The target is a hemerythrin-like domain-containing protein from Pseudomonadota: MKIFKPTHIDSKLQSDWLYLHEQMPPDKWYHLPSFCTASTWLGMHQSLRRGQGEIEHLNQNYQNGQLEWSEYRRLLLGRASSHYGHLHGHHGIEDHHYFPQLRLREPKLNKGFDLLDSDHHHIEAQLEQIQALLGQLRYQENADPKLADALYHAIKEGGEWLYRHLTDEEDLVIPILAIYEY

The starting design is a 66-residue, three-helix minibinder: MSRFDELYDLFREILRRIEASGNPFHASPEDQKELQEAYERYGDDFWEILLLFLFDAMNRRRRRRR

The predicted pose of the binder on its target:
């Protein structure tokens, strides 16, 4: 019996959830058709990674003294609100449309989908905390180092969860989408 | 016309052309260019609407096949 490993060291997936990698290993994911659900899913995830990286970089620029407060506040309010709005929307599509059908296709993966659902709940709670901090930032015209520090850490911690979750989701979901022609 | 309707119409037309081409998994270079331009115009709304479109299209094919 072949044993497959997750594509990354920080994965929370169990190896026995990866049996579809025999038919659809990760190196095939880069040759999928450009107009299909699996490729679209991968493209969406890359957009989320870029958006997260951009707001983390923005926070680092402020901490390094490369931005003044008014510019930091303006940029972060715009970029983070947009990014987290789209992340929330993507979770909704996954939770309400795709995951229920994918669970039916591969019932042996139900515990894997339970992990992904738990990740969505955790990340959504992090988003609520970040949005509350952004709400404070919206009305904070003068520099507030404690608020900036809270945003820096909350967004960075959210990013750590997001990057791990997106990669685990790909390991579990992309083979299903590609094999069953979603 | 809303961005939802514009994108939905675009995706429907691209899918029709792909299915007619005999290669149902590969958008033509012209279709790929249209998709790229739509992504540049609509940003991440592009992904949400495309995922919804593909979900609907898949469900319609499954009902016809029974």

The site includes a target loop from Pro33 to Cys36, a helical surface bearing Thr40, Met44, Ser47, Arg50, His86, Ile93, His97, Tyr98 and Gln101, and the terminal Glu181 and Tyr182. Every structure and binding outcome here comes from computation, with nothing measured. Each step applies swaps to the parent, the best binder so far, and residues belong to the binder unless marked as the target's.

Problem 1. Asp45 grazes target His86, Phe55 rests against target His97, Tyr98 and Gln101, and Asn59 hydrogen-bonds to that glutamine. What do D45A, F55I and N59S do?

Solution. Predicted affinity falls, so the parent stays. Neither Ile55 nor Ser59 holds target Gln101, and the backbone hydrogen bonds to target Tyr98 disappear. The smaller side chains probably cover this patch less well.

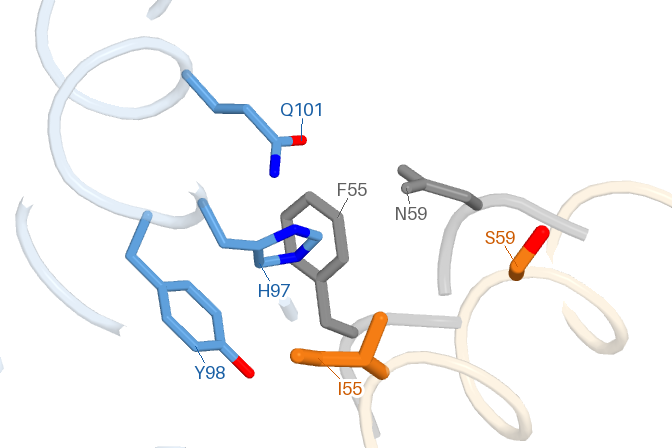
F55I and N59S near target His97, Tyr98 and Gln101, with old side chains gray, new ones orange and target residues blue. Each close-up shows one of several predicted models, with close polar atoms joined by dashes; the discussion ignores those that don't recur across predictions.

Problem 2. Ile14 touches target Phe35, Tyr39 hydrogen-bonds to target Ser47 and Arg50, and Leu52 meets target Ile93 and His97. How do I14V, Y39K and L52A fare?

Solution. The predicted loss is large, and the swaps are dropped. No reliable pose emerges, though lysine near target Arg50 could be repelled, and Ala52 could leave a gap.

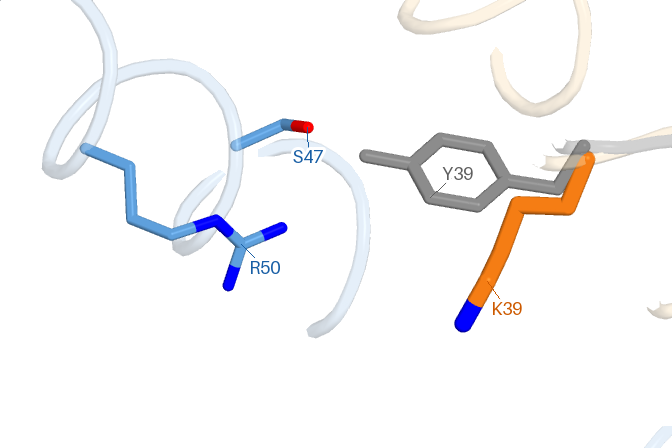
Y39K overlaid on the parent's pose, beside target Ser47 and Arg50.

Problem 3. Leu51 nestles among target Thr40, Met44 and Tyr98, Leu52 and Asn59 sit as before, and Arg62 bonds to the backbone of target Tyr180, near target Arg105. What follows from L51R, L52F, N59Q and R62K?

Solution. Predicted binding is far weaker, and the parent stands. The binder's placement is uncertain, but burying a charge at the largely nonpolar site of Leu51 is a plausible cost.

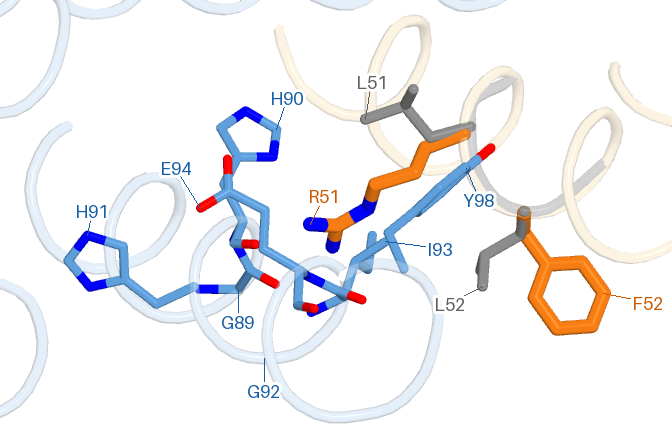
L51R and L52F on the parent's pose, near target His90, Ile93 and Tyr98.

Problem 4. Leu15 leans on target Phe35, while Leu51 and Leu52 face the target's helices. What about L15I, L51Y and L52F?

Solution. Predicted affinity falls steeply, and nothing is kept. There is no dependable structure to inspect, but aromatic rings may be too bulky where the neighboring leucines fit.

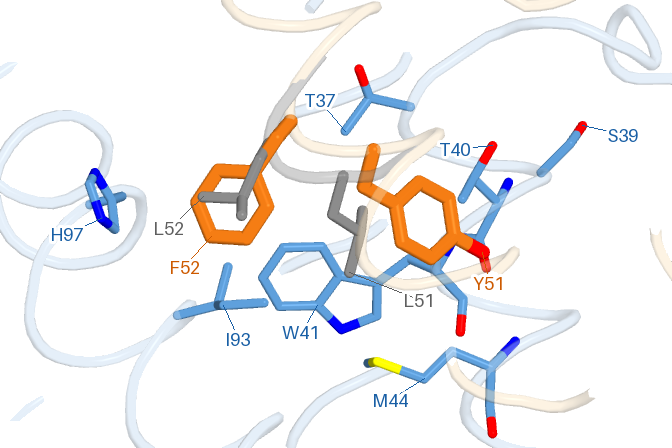
L51Y and L52F on the parent's pose, near target Thr40, Met44 and Ile93.

Problem 5. Ile18, Leu50 and Phe53 gather around target Phe35, and Glu48 lies against target His90 and Ile93. Do I18A, E48I, L50W and F53L help or hurt?

Solution. They bring a large predicted loss and are discarded. With the pose unresolved, one guess is that Trp50 crowds the space between target Phe35 and Thr40.

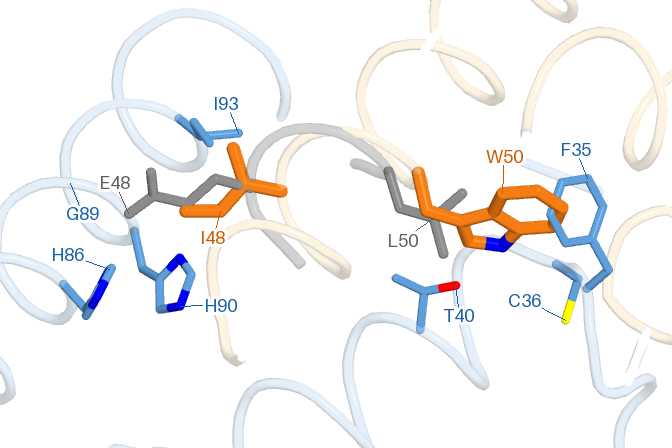
E48I and L50W on the parent's pose, near target Phe35, Thr40, His90 and Ile93.

Problem 6. Leu15 and Phe53 contact target Phe35, while Trp47 covers target Thr40, Gly43 and Met44 beside Leu51. What comes of L15T, W47Y, L51H and F53N?

Solution. Much weaker predicted binding leaves the parent in place. No trustworthy arrangement is found, perhaps because several hydrophobic contact residues turn polar together.

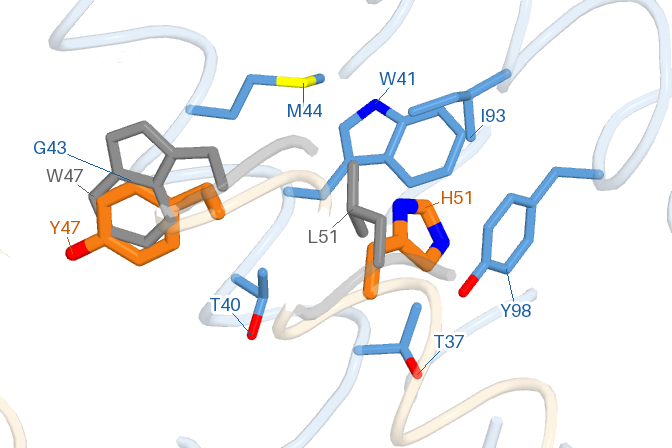
L51H and W47Y on the parent's pose, near target Thr40, Met44 and Tyr98.

Problem 7. Phe25 touches target Pro33, Asp44 bonds to target Ser47 and meets target His86, and Phe55 lies along target His97, Tyr98 and Gln101. How do F25T, D44A and F55Y compare?

Solution. Predicted affinity rises, making this the parent. Tyr55 keeps the ring's contacts and adds a hydrogen bond to target Gln101, a possible source of the gain. Thr25 still touches target Pro33, and Ala44 retains target His86 while giving up the serine bond.

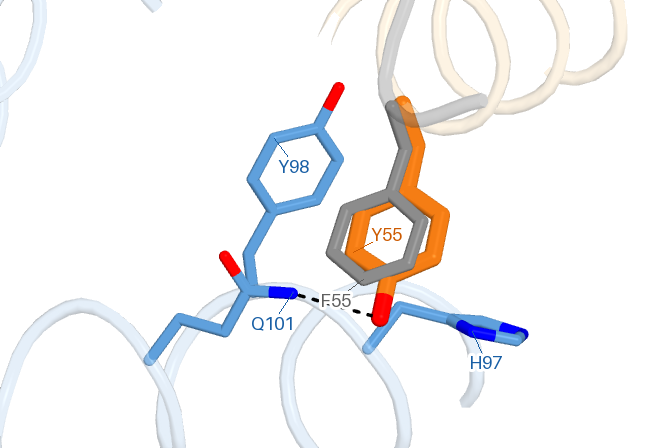
F55Y beside target His97, Tyr98 and Gln101.

Problem 8. Gln32 brushes target Ser34, Trp47 covers target Gly43 and its neighbors, and Leu50 and Phe53 meet target Phe35. What happens with Q32T, W47Y, L50T and F53W?

Solution. A large predicted loss rules the set out. Thr32, Tyr47 and Thr50 keep their predecessors' partners, but Trp53 leaves target Phe35 and Leu54 leaves target Thr40. Poorer hydrophobic packing there may be responsible.

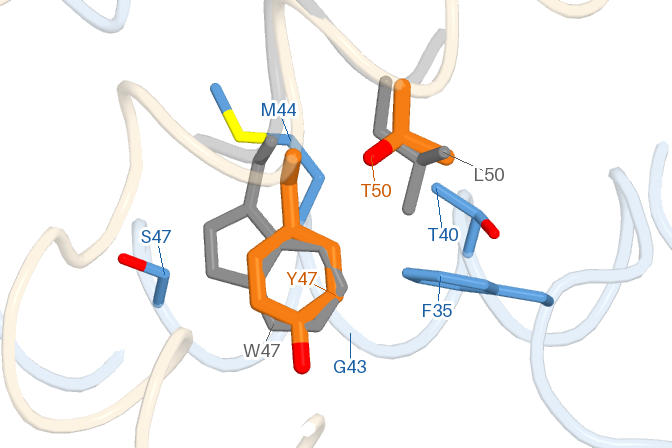
W47Y and L50T with target Phe35, Thr40, Gly43 and Met44.

Problem 9. Leu15 and Leu35 press against target Phe35, and Leu54 against target Thr40. Where do L15F, L35D and L54V lead?

Solution. Predicted affinity falls sharply, so the parent remains. The complex is too uncertain to read, although aspartate should be a poor partner for a phenyl ring.

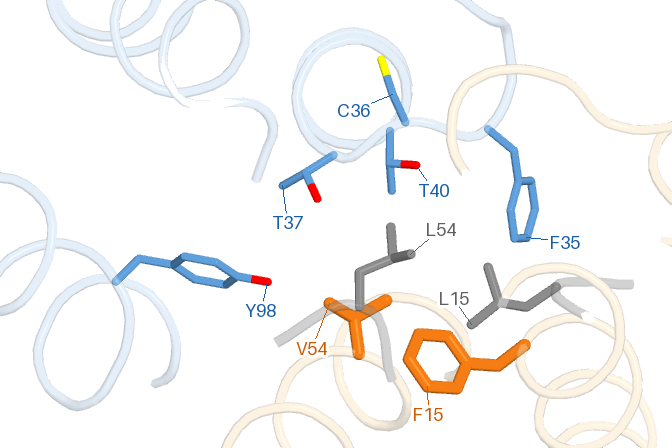
L54V and L15F on the parent's pose, near target Phe35 and Thr40.

Problem 10. Gln32 only skims target Ser34, Trp47 lies over target Thr40, Gly43 and Met44, and Arg65 has no lasting partner. What do Q32E, W47Y and R65A yield?

Solution. Predicted binding is stronger, and all three carry forward. Glu32 hydrogen-bonds to target Ser34, plausibly because a carboxylate is a good acceptor, and Tyr47 additionally reaches target Ser47. Tyrosine here is therefore unlikely to explain the losses in steps 6 and 8 by itself.

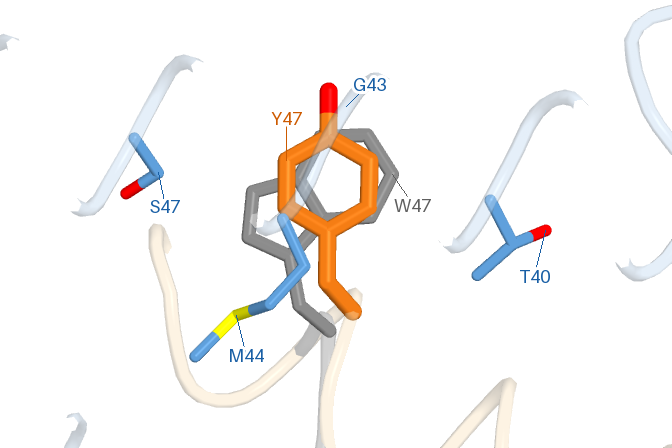
W47Y against target Thr40, Gly43, Met44 and Ser47.

Problem 11. Ile14 contacts target Phe35, Glu48 meets target Ile93, Leu54 touches target Cys36 and Thr37, and Asn59 bonds to target Gln101. What is the effect of I14V, E48Q, L54Q and N59L?

Solution. A predicted gain makes this the parent. Val14 keeps its contact, Gln48 spreads to target Met44 and His86, and Gln54 hydrogen-bonds to target Thr40. Neutral amides may suit this partly polar surface well enough to offset the bonds to target Gln101 lost at positions 55 and 59.

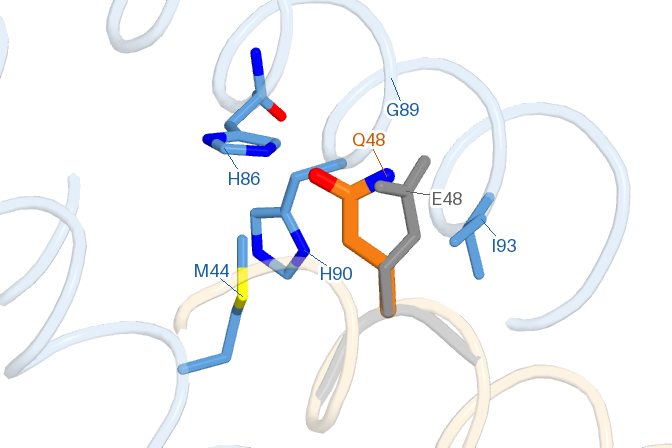
E48Q among target Met44, His86 and Ile93.

Problem 12. Thr25 touches target Pro33, while Tyr47, Leu50 and Leu51 span a patch including target Phe35, Thr40, Met44 and Tyr98. How does the design respond to T25W, Y47V, L50Q and L51Q?

Solution. Predicted binding is much weaker, and the swaps are set aside. No pose is credible, but removing a ring and making both leucines polar probably erodes the interface's hydrophobic center.

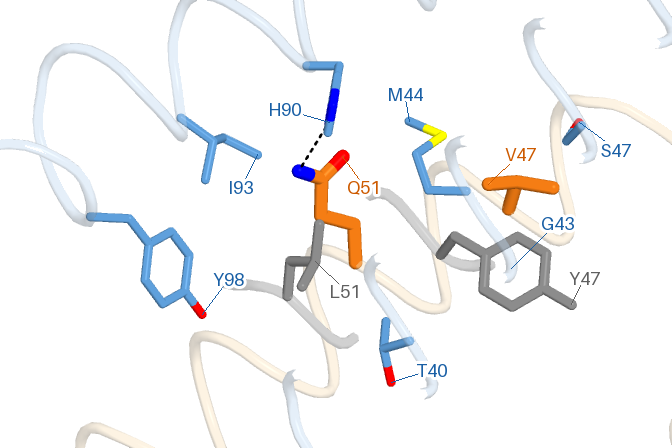
L51Q and Y47V on the parent's pose, near target Thr40, Met44 and Tyr98.

Problem 13. Ile18 rests on target Phe35, whereas Ser21, Asn23 and Pro24 make no consistent contact. What results from I18A, S21A, N23S and P24H?

Solution. Predicted affinity rises, and the set is kept. Ala18 lets go of the target, but His24 lies against target Glu181 and hydrogen-bonds to its backbone. Thr25 gains a backbone-to-backbone bond with target Phe35. Replacing proline may let the binder's loop settle closer, though no swap is tested alone.

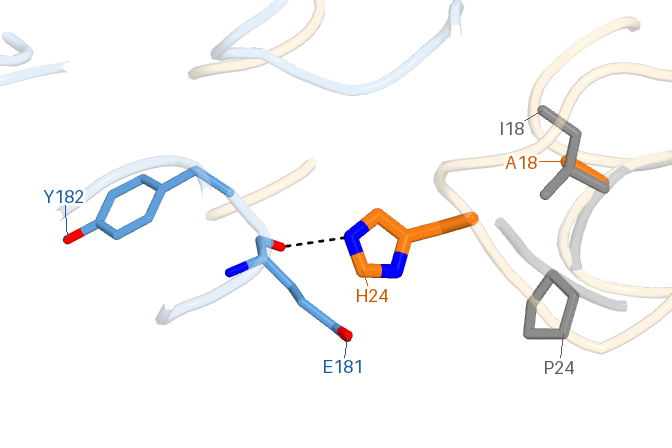
P24H and I18A, with the old binder overlaid on the new pose, near target Glu181 and Tyr182.

Problem 14. Phe11 grazes target Phe35, Glu32 and Asp45 bond to target Ser34 and His86 respectively, and Tyr55 covers target His97, Tyr98 and Gln101. What do F11N, E32F, D45M and Y55E change?

Solution. The parent stays, since the predicted loss is large. The variant cannot be placed reliably, but losing hydrogen-bonding carboxylates and the ring at 55 could both contribute.

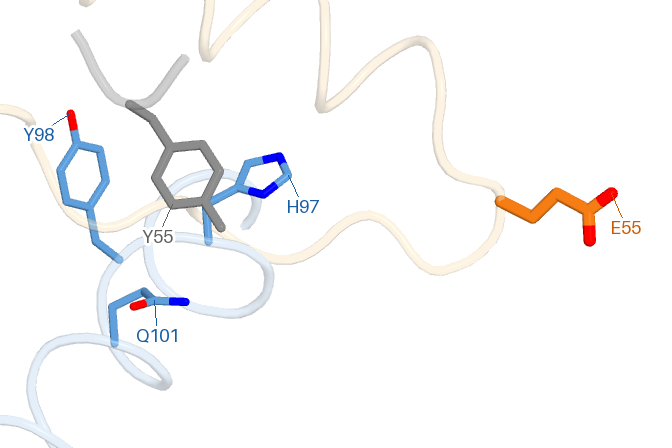
Y55E on the parent's pose, beside target His97, Tyr98 and Gln101.

Problem 15. Val14 touches target Phe35, Ala44 meets target His86, Phe53 now lacks a stable target partner, and Arg61 brushes target Glu181 and Tyr182. How do V14A, A44V, F53A and R61Y turn out?

Solution. Predicted affinity falls a long way, and none is retained. Without a settled pose, contacts cannot explain the result. Valine may crowd target His86, or the new alanines may loosen the binder's own core.

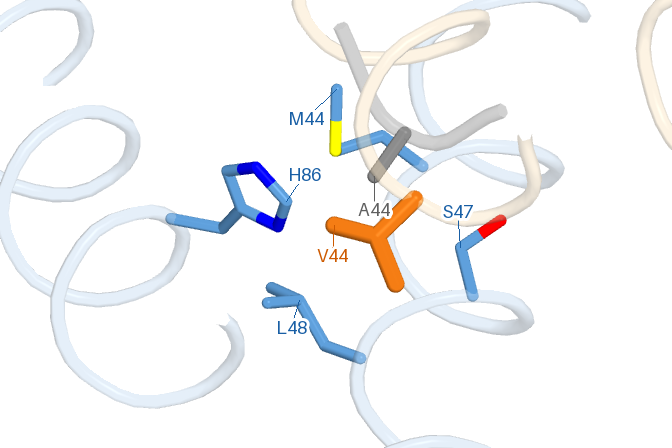
A44V near target Met44, Ser47, Leu48 and His86.

The best design comes from step 13 and combines the swaps of steps 7, 10, 11 and 13, with far stronger predicted binding than the start: MSRFDELYDLFREVLRRAEAAGSHTHASPEDEKELQEAYERYGADFYQILLLFQYDAMLRRRRRAR

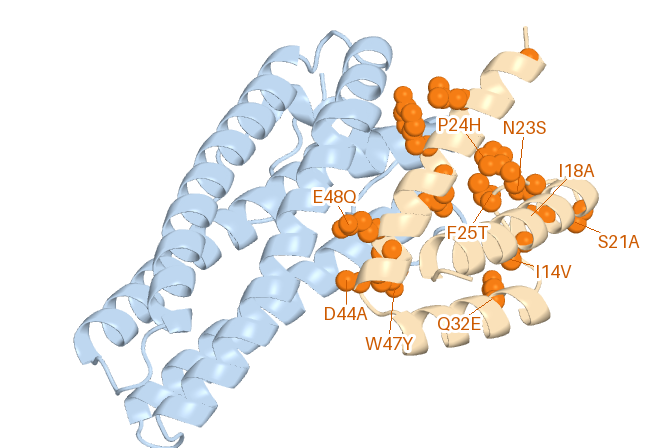
The final complex, with the target pale blue, the binder pale orange and side chains that differ from the start as orange spheres.

Because swaps always arrive in groups, individual preferences remain inferences. The predictions favor aliphatic side chains around target Phe35, supplied by Val14, Leu15, Leu35 and Leu50, with Leu51 against target Thr40, Met44 and Tyr98 and Leu52 against target Ile93. They also favor flanking aromatic rings, with Tyr47 over target Gly43 and Tyr55 along target His97 and Tyr98.

Around that center, the favored design keeps position 44 small and offers polar partners: His24 for target Glu181, Glu32 for target Ser34, Tyr39 for target Arg50, Asp45 and Gln48 for target His86, and Gln54 for target Thr40. The predictions argue against polar, charged or bulky replacements at 50 and 51, a negative charge at 35, a positive one at 39, and removing the rings at 47 and 55.